Variants of an antibody Fv against an Enterococcus hirae protein

The target was a toxin Cry1Ac domain D-VI-related protein from Enterococcus hirae, or possibly one domain of it. The site comprised two helical stretches and the loop between them.

Target sequence: MTVNAAQQVTVSDSTVRNAVEAVNNLFTDNTYTTLSPNTTTETIKEARTLILKAVGKCDIVHLSNLCKKAESLLLESTNSVDSAVLNAVEAVNNLFTDNT

Starting Fv: VH: QVQLVQSGAEVKKPGASVKVSCKASGYTDSVYLSHWVRQAPGQGLEWMGRIFPDDGETKYAPRLQDRVTMTRDTSTSTVYMELSSLRSEDTAVYYCARLDVGPEEYALYWGQGTTVTVSS VL: DVVMTQSPLSLPVTLGQPASISCKSSQSVTDSNGDTFLNWFQQRPGQSPRRLIYEASNRDSGVPDRFSGSGSGTDFTLKISRVEAEDVGVYYCMQEGVDSDTFGQGTRLEIK

Folding the sequences together gives this model.
């Protein structure tokens, strides 16, 4: 079982709320499967900073695992774009070698 | 891997101050906070406080709050603990500990300890 | 301040046998969501402390599976299923609190 970070509404401590909101904002919804378009290494690092301020106040291991998931998804997204760029460059180069 | 190296042993008289440094080496993408913990001879561990080096925010143990100051120098990856108005019961080994949250680890690292002796 | 009381304070154990250390807190260290802010540390002779268990029952990285933690509220236990020579040292529980963290007084584990 995982505690949904969106259930932060039941927590009155602003430090915990800030951490949960920062983690939730990394994703498009509470399935935590798709990154928000605004998610960057910097927003993930900011979420981790807010998690650290909540040590002793909430389940920081769960929130940290969500940040790790966001980092992994961001890396996959970056690699996919890099591969597409490399493929496009190769395709252009191949046009000029095929005339003969 | 982070390694924490603390400043060397200190001998002080009652009423003086001591400032212990804790320098991190090694690179991580982690965010972190630093704790200070001390241990008097033959005694257990006592938490002194923590600092968030990113913004300098601190929280101190209530019994030490009026005598302890924690600071940082982000350019050298160093945190400091200063204890003023020293007493003989402040004789202890002082440890820094660093809690890292990063892409690959949720880890707690410890310095080697700094012996502070307060004697007249 | 939350007072953490460990028992026993001295624990002689035969190699290969189990060991159990109790930690009791003066007030609950489990919040209303069920999250428990209790850690266990090991300090081998002449060394810095090392975290073994966080949040009552989670083993830290590199900690052998013969170490386990359990408990909630005010009563906690650290168990070592089969004591090895390298387990000699002092064991501390610690609570993480809003105002401060506090350690138990320590349990010295020795091979008899």
């Amino acid at each position: 079982m995982t505690v949904n970070a969106a259930q932060q509404v039941t927590v009155s401590d602003s430090t915990v709320r800030n951490a949960v909101e920062a983690v939730n904002n990394l994703f498009t919804d509470n399935t935590y499967t798709t990154l928000s378009p605004n998610t960057t290494t910097e927003t993930i690092k900011e979420a981790r900073t807010l998690i650290l301020k909540a040590v002793g106040k909430c389940d920081i291991v769960h929130l940290s695992n969500l940040c790790k998931k966001a980092e992994s998804l961001l890396l996959e997204s970056t690699n996919s774009v890099d591969s597409a760029v490399l493929n496009a460059v190769e395709a252009v180069n191949n046009l000029f070698t095929d005339n003969t | 891997q982070v390694q924490l190296v603390q400043s060397g042993a200190e001998v002080k008289k009652p009423g003086a101050s001591v400032k212990v440094s804790c320098k991190a080496s090694g690179y991580t993408d982690s965010v972190y906070l630093s704790h200070w913990v001390r241990q008097a001879p033959g005694q257990g561990l006592e938490w002194m406080g923590r600092i968030f080096p990113d913004d300098g925010e601190t929280k101190y143990a209530p019994r030490l709050q009026d005598r302890v100051t924690m600071t940082r120098d982000t350019s050298t990856s160093t945190v400091y603990m200063e204890l003023s108005s020293l007493r003989s019961e402040d004789t202890a080994v002082y440890y820094c500990a660093r809690l890292d949250v990063g892409p690959e680890e949720y880890a707690l690292y410890w310095g080697q300890g700094t012996t502070v002796t307060v004697s007249s | 301040d939350v007072v953490m009381t460990q028992s026993p304070l001295s624990l002689p154990v035969t190699l290969g046998q189990p060991a159990s250390i109790s930690c009791k807190s003066s007030q609950s260290v489990t919040d209303s969501n069920g999250d428990t802010f209790l850690n266990w540390f090991q300090q081998r002779p002449g060394q810095s402390p090392r975290r073994l268990i966080y949040e009552a029952s989670n083993r830290d990285s590199g900690v052998p599976d013969r170490f386990s933690g359990s408990g909630s509220g005010t009563d906690f236990t650290l168990k070592i299923s089969r004591v090895e020579a390298e387990d000699v040292g002092v064991y501390y529980c610690m609570q993480e609190g809003v105002d401060s963290d506090t350690f138990g007084q320590g349990t010295r584990l020795e091979i008899k």

All structures and binding effects described here were computed, and none was measured. Numbering is sequential along each chain. Binder residues are marked VH or VL, and unmarked residues belong to the target.

At the start, hydrophobic VH side chains surrounded target Leu52 on the first helix, while VH Asp55 and VH Glu57 formed salt bridges with Lys53. VL covered the loop from Gly56 to Asp59, and both chains met Val61 on the second helix. Each variant was made from the incumbent, the best design so far.

The first variant was VL D31N/D35N, in CDR-L1. VL Asp31 had grazed Lys57, while VL Asp35 had hydrogen-bonded to the backbone of Asp59, close to that residue's negative charge. The predicted effect on binding was neutral, and the starting design stayed. VL Asn35 still touched Asp59 but lacked the hydrogen bond, a loss that may have offset any relief from repulsion.

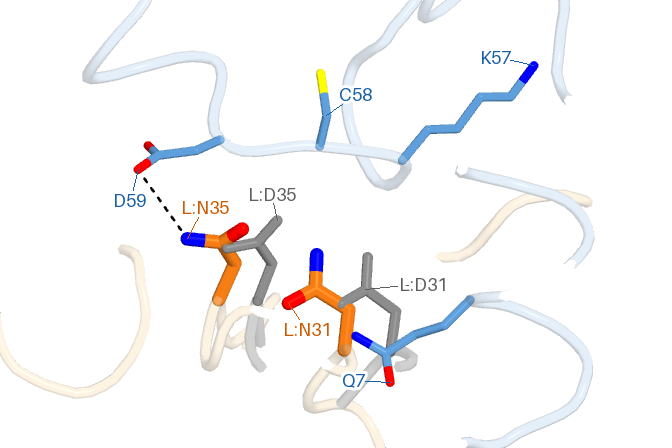
VL D31N/D35N beside Lys57, Cys58 and Asp59, with old side chains gray, new ones orange and target residues blue. The close-ups each come from a single predicted structure, whose polar contacts are dashed; the text counts only contacts that most of the models share.

VH L33Y/VL F37Y changed a CDR-H1 leucine resting on target Leu52 and a CDR-L1 phenylalanine lying across Gly56, Lys57 and Cys58. The modelled interface was plausibly less stable, and the pair was dropped. The Fv could not be placed reliably, leaving no contacts to explain the decline or assign it to either tyrosine.

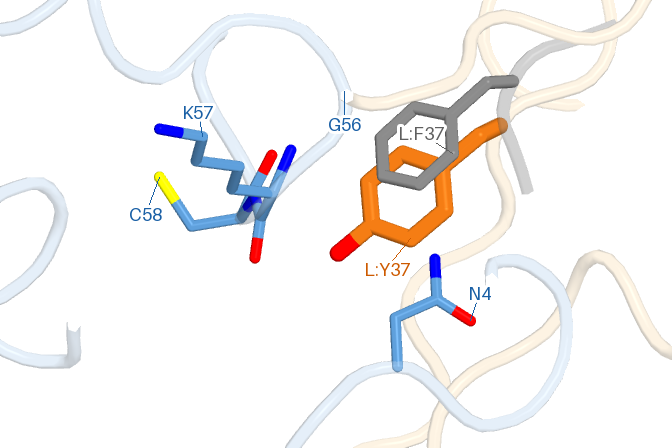
VL F37Y near Gly56, Lys57 and Cys58.

VH L33F, made alone, replaced the same leucine beside target Leu52. Predicted engagement of the target persisted about unchanged, and the edit was not kept. The ring preserved that contact while CDR-H3 contacts shifted, suggesting that a larger hydrophobic group fitted here without adding much.

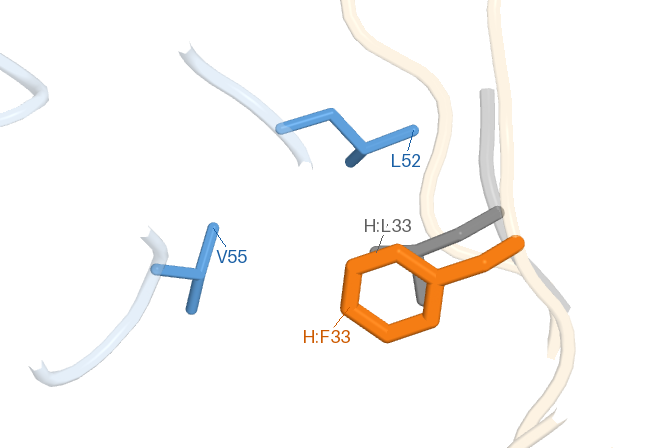
VH L33F with target Leu52 and Val55.

VL F37W enlarged the ring that covered Gly56 through Cys58. This variant was a weaker predicted binder than the incumbent. No dependable bound structure emerged, so it remained a conjecture that the indole was too bulky to lie against the loop.

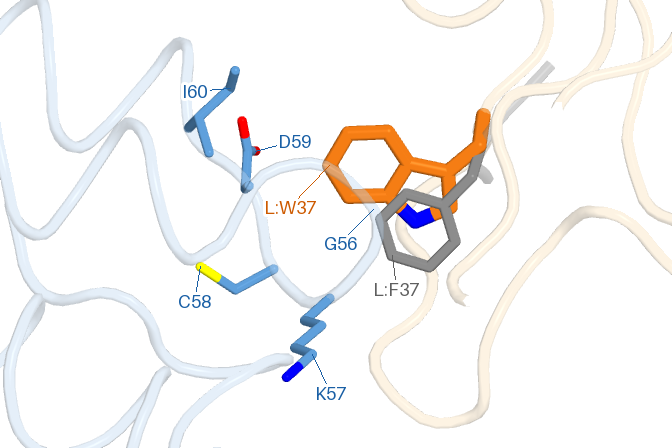
VL F37W beside the target stretch from Gly56 to Ile60.

VH E105P replaced a CDR-H3 glutamate that had no lasting contact with the target. The computed effect on binding was strongly favorable, and this variant became the incumbent. The proline nestled against Ser64, Asn65 and Lys68, with a backbone hydrogen bond to Ser64. Elsewhere, the VH Gly102 backbone bonded to Arg48, VH Val101 reached Ser64 and VH Val31 reached Thr49, although VH Pro103 left Arg48 and Glu71. Proline restricts backbone rotation, so it probably held CDR-H3 in a shape suited to the second helix.

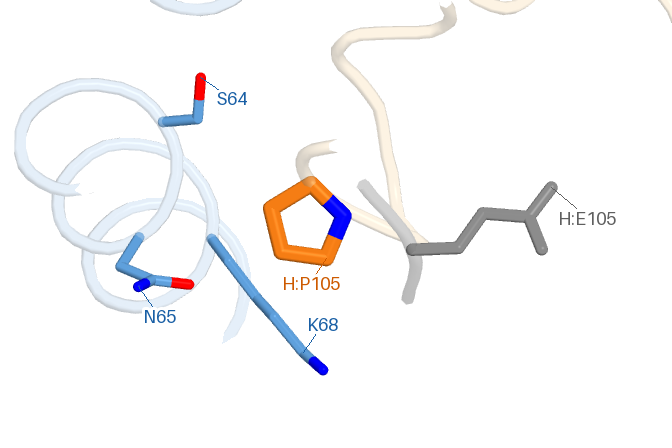
VH E105P with Ser64, Asn65 and Lys68, the old binder laid onto the new pose.

VL S32Y/F37L altered a serine with no regular partner and the phenylalanine over the target loop. In the model, the interface was plausibly as stable as before, and neither edit was retained. VL Leu37 held only Gly56, but VL Tyr32 reached Val11, and other contacts appeared at Thr49, Val55 and Cys58. These gains may have compensated for the missing ring.

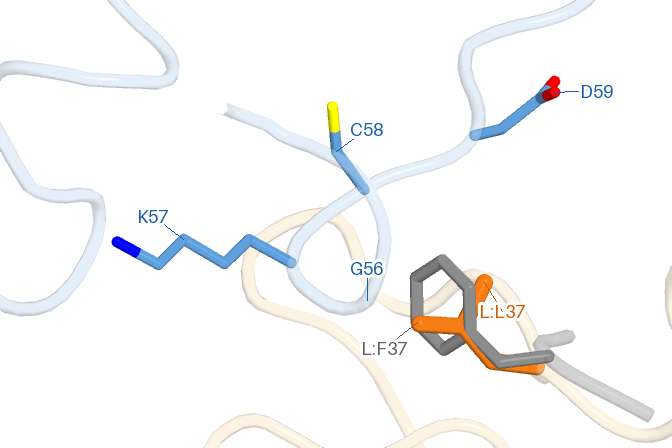
VL F37L against the loop from Gly56 to Asp59.

VL F37Y, now on its own, added a hydroxyl to the ring on Gly56, Lys57 and Cys58. Engagement was predicted to stay much the same, so phenylalanine remained. Tyrosine kept the packing and hydrogen-bonded to the backbones of Lys57 and Cys58. Such bonds replace bonds to water, which may be why they brought no net gain.

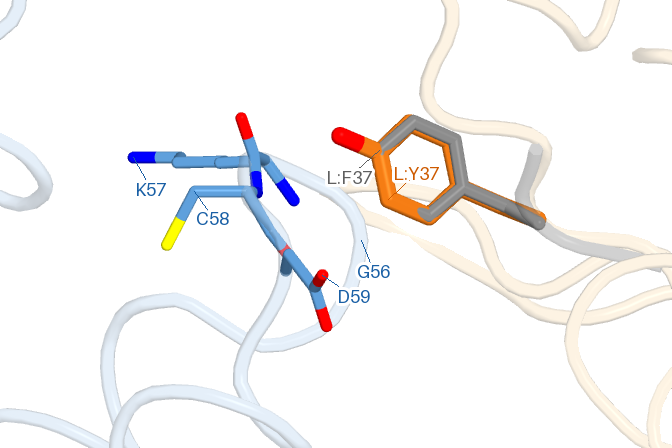
VL F37Y with Gly56, Lys57, Cys58 and Asp59.

VH G102S/Y106L changed the glycine whose backbone bonded to Arg48 and the tyrosine resting on Ile60 and Val61. The variant was expected to bind more weakly than the incumbent. The leucine kept both hydrophobic partners, but the serine merely leaned on Arg48, and VH Pro105 lost its bond to Ser64. CDR-H3 may have needed a backbone shape open to glycine, though neither edit was tested alone.

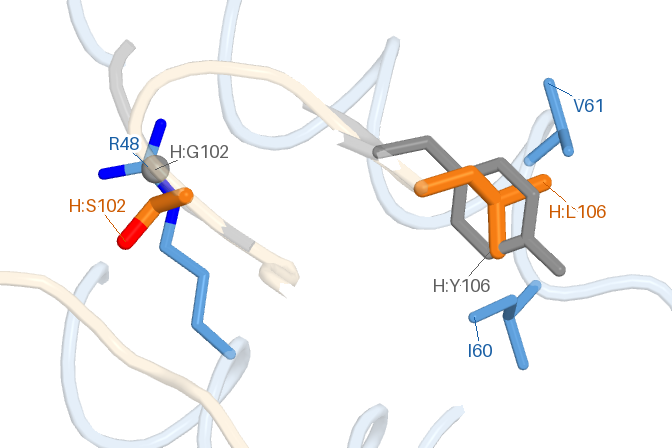
VH G102S/Y106L with Arg48, Ile60 and Val61.

VH P105N/VL D35K replaced the proline on Ser64, Asn65 and Lys68 and reversed the charge of the aspartate beside Asp59. The predicted effect on binding was severely detrimental. VL Lys35 formed a salt bridge with Asp59, and VH Asn105 hydrogen-bonded to Ser64 and Asn65, yet the proline's packing was gone. The new polar contacts apparently could not make up for the lost fit.

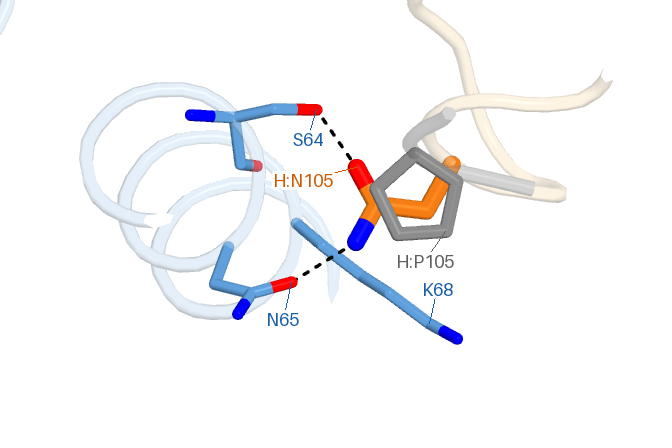
VH P105N facing Ser64, Asn65 and Lys68.

VL E55N neutralized a CDR-L2 glutamate that lay against Val61 and near the like charge of Asp59. The computed interface was plausibly no more or less stable, and the incumbent stood. The shorter asparagine only brushed those residues, so reduced repulsion and reduced packing may have cancelled.

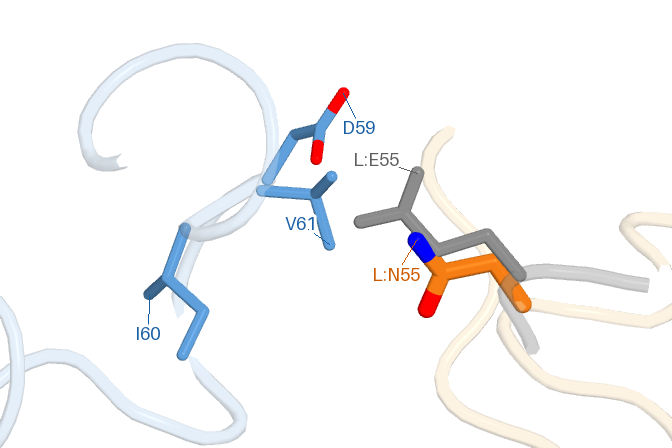
VL E55N near Asp59, Ile60 and Val61.

VL F37T put a small, branched side chain in place of the ring spanning Gly56 to Cys58. Predicted engagement of the target waned. Threonine reached only Gly56, although VL Asp35 picked up Cys58. Leucine had shown the same limited reach, but it was more hydrophobic and came with a second edit, either of which might explain the difference.

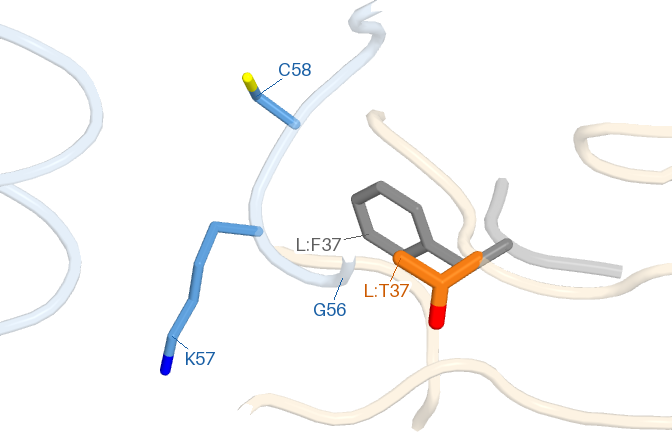
VL F37T with Gly56, Lys57 and Cys58.

VL N33F changed a CDR-L1 asparagine that had no consistent target contact. The variant was modelled as about as effective a binder as the incumbent, and was set aside. Phenylalanine found no partner either, so its added hydrophobic surface presumably went unused.

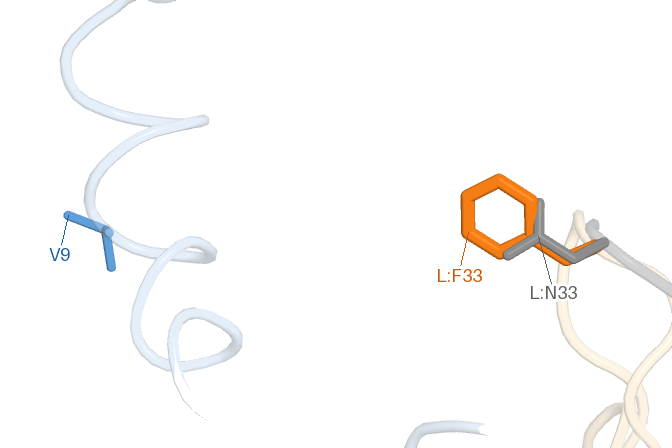
VL N33F shown with target Val9.

VH E57I/P105N exchanged a glutamate paired with Lys53 and the proline seated on the second helix. The computed effect on binding was highly detrimental. Isoleucine gave up the salt bridge and scarcely met Lys53. Asparagine bonded to Ser64 and Asn65 but missed Lys68, and VH Gly102 lost its bond to Arg48. Both variants containing VH P105N thus fell sharply, which pointed toward the proline's loss without isolating it.

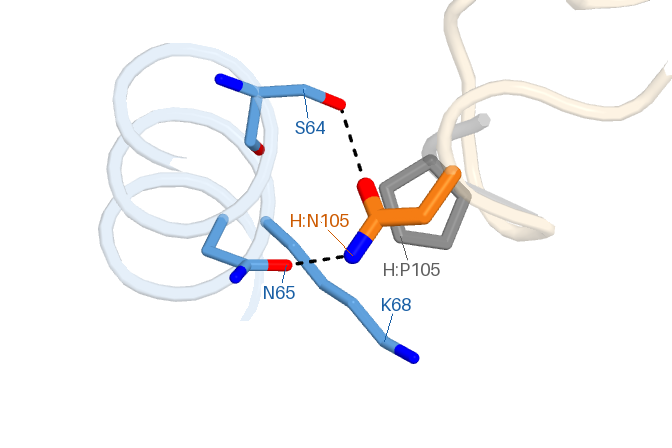
VH P105N alongside Ser64, Asn65 and Lys68.

VH F52L trimmed a CDR-H2 side chain that pressed on target Leu52 and Lys53. The predicted interface was plausibly more stable, and the edit joined VH E105P in the incumbent. Leucine retained both partners. VH Asp54 gained a hydrogen bond to Thr49 and the VH Val101 backbone gained one to Arg48, while VH Val31 left target Leu52. The smaller side chain perhaps let neighboring loops settle better against the first helix.

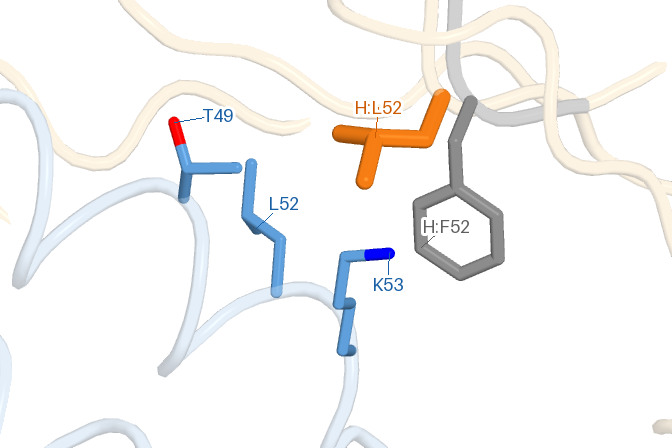
VH F52L with target Thr49, Leu52 and Lys53.

VL F37D substituted a carboxylate for the ring over Gly56, Lys57 and Cys58. Modelled engagement waned sharply. Aspartate made only glancing contact with Gly56 and Cys58 and formed no salt bridge with Lys57. It probably both lost packing and added an unwelcome charge near Asp59.

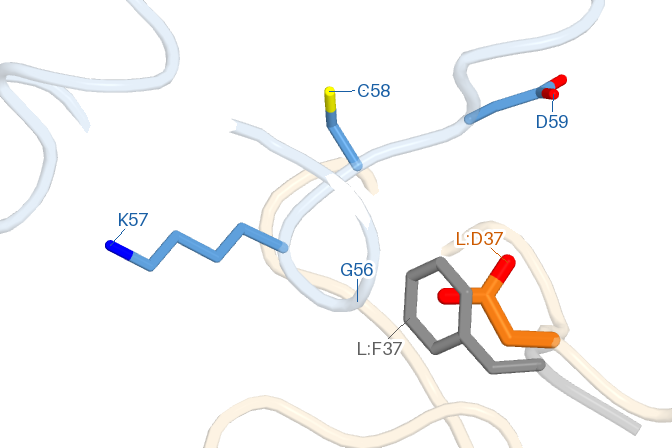
VL F37D beside the loop from Gly56 to Asp59.

VH V101L/VL V98P changed two valines. VH Val101 had touched target Arg48, Leu52 and Ser64, with a backbone bond to Arg48, and VL Val98 in CDR-L3 had touched Lys57. The variant was a stronger predicted binder and became the incumbent. VH Leu101 lacked the backbone bond but kept the packing and extended it to Ile51, while VL Pro98 stayed on Lys57. Better filling between the helices, a stiffer CDR-L3, or both could have been responsible.

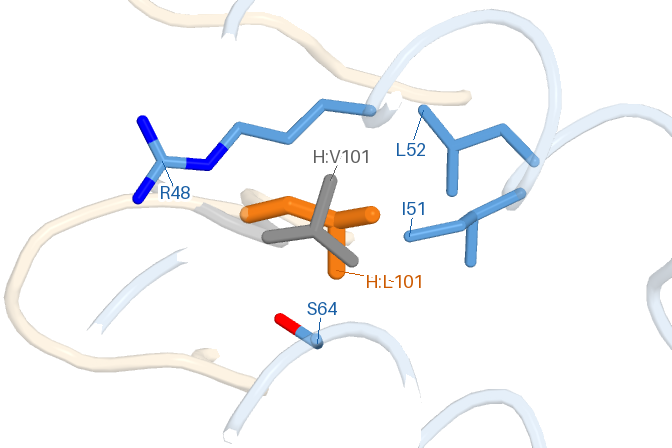
VH V101L among target Arg48, Ile51, Leu52 and Ser64.

VH P103Q replaced a CDR-H3 proline whose backbone by then hydrogen-bonded to Lys68. The expected effect on binding was neutral, and proline stayed. Glutamine made the same bond, suggesting that the side chain mattered little for it. Added packing elsewhere, on target Leu52 and Val55, brought no evident benefit.

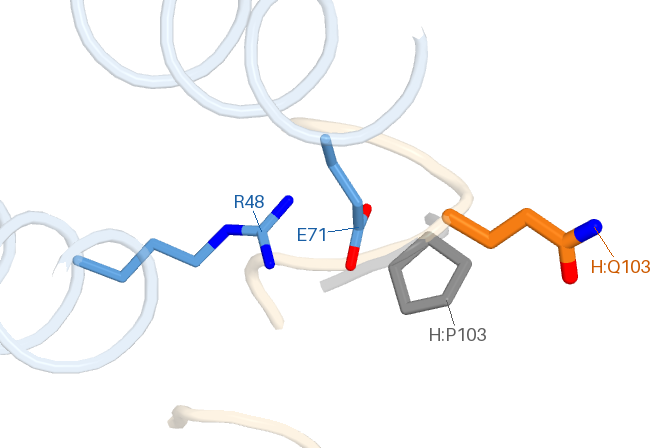
VH P103Q near Arg48 and Glu71.

VH L99V/L101H changed one leucine that skimmed target Leu52 and Ile60 and another lodged among target Arg48, Ile51, Leu52 and Ser64. The modelled interface was plausibly far less stable. VH Val99 had no sustained contact, and VH His101 hydrogen-bonded to Arg48 and touched Lys68 but abandoned target Ile51, Leu52 and Ser64. VH Pro105 lost its bond to Ser64, and the salt bridge from VH Asp29 moved from Lys45 to Arg48. Loss of central hydrophobic packing was a likely cause, though each edit's share was unknown.

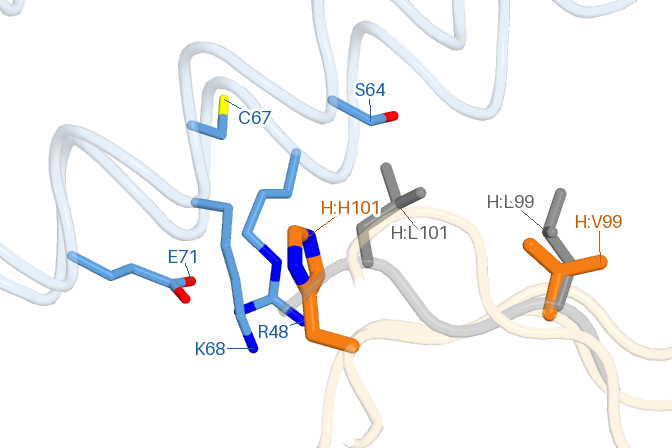
VH L99V/L101H with Arg48, Ser64 and Lys68, the old binder laid onto the new pose.

The best design overall carried VH F52L/V101L/E105P and VL V98P, and was predicted to bind far better than the start.

Final Fv: VH: QVQLVQSGAEVKKPGASVKVSCKASGYTDSVYLSHWVRQAPGQGLEWMGRILPDDGETKYAPRLQDRVTMTRDTSTSTVYMELSSLRSEDTAVYYCARLDLGPEPYALYWGQGTTVTVSS VL: DVVMTQSPLSLPVTLGQPASISCKSSQSVTDSNGDTFLNWFQQRPGQSPRRLIYEASNRDSGVPDRFSGSGSGTDFTLKISRVEAEDVGVYYCMQEGPDSDTFGQGTRLEIK

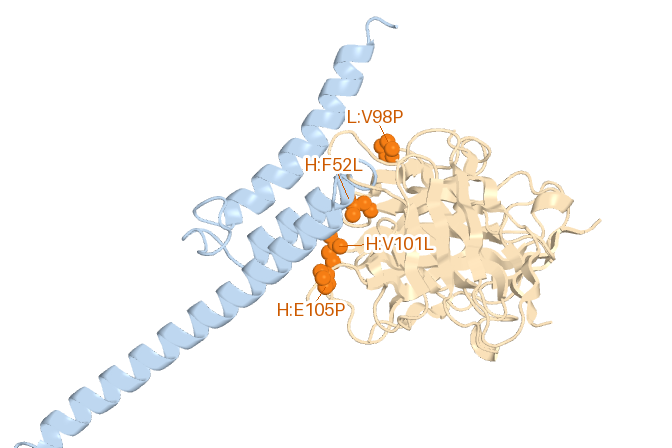
The final complex, with the target pale blue, the binder pale orange and side chains that differ from the start as orange spheres.

For this target, the predictions favored a well-shaped CDR-H3 spanning both helices, with proline at VH 105 against Ser64, Asn65 and Lys68. They also favored leucine at VH 101 against target Ile51 and Leu52, a choice introduced together with proline at VL 98. At VH 52, leucine was preferred to phenylalanine. Around this core, the best design had acidic VH residues paired with Lys45 and Lys53, and tyrosines at VH 106 and VL 54 on Val61. The loop from Gly56 to Cys58 was well covered by phenylalanine or tyrosine at VL 37.

The predictions disfavored tryptophan, threonine and especially aspartate at VL 37, along with the paired edits that put polar residues at VH 101, 102 or 105. Removing like charges near Asp59 offered no computed advantage, and new hydrogen bonds or salt bridges did not repay the loss of close packing.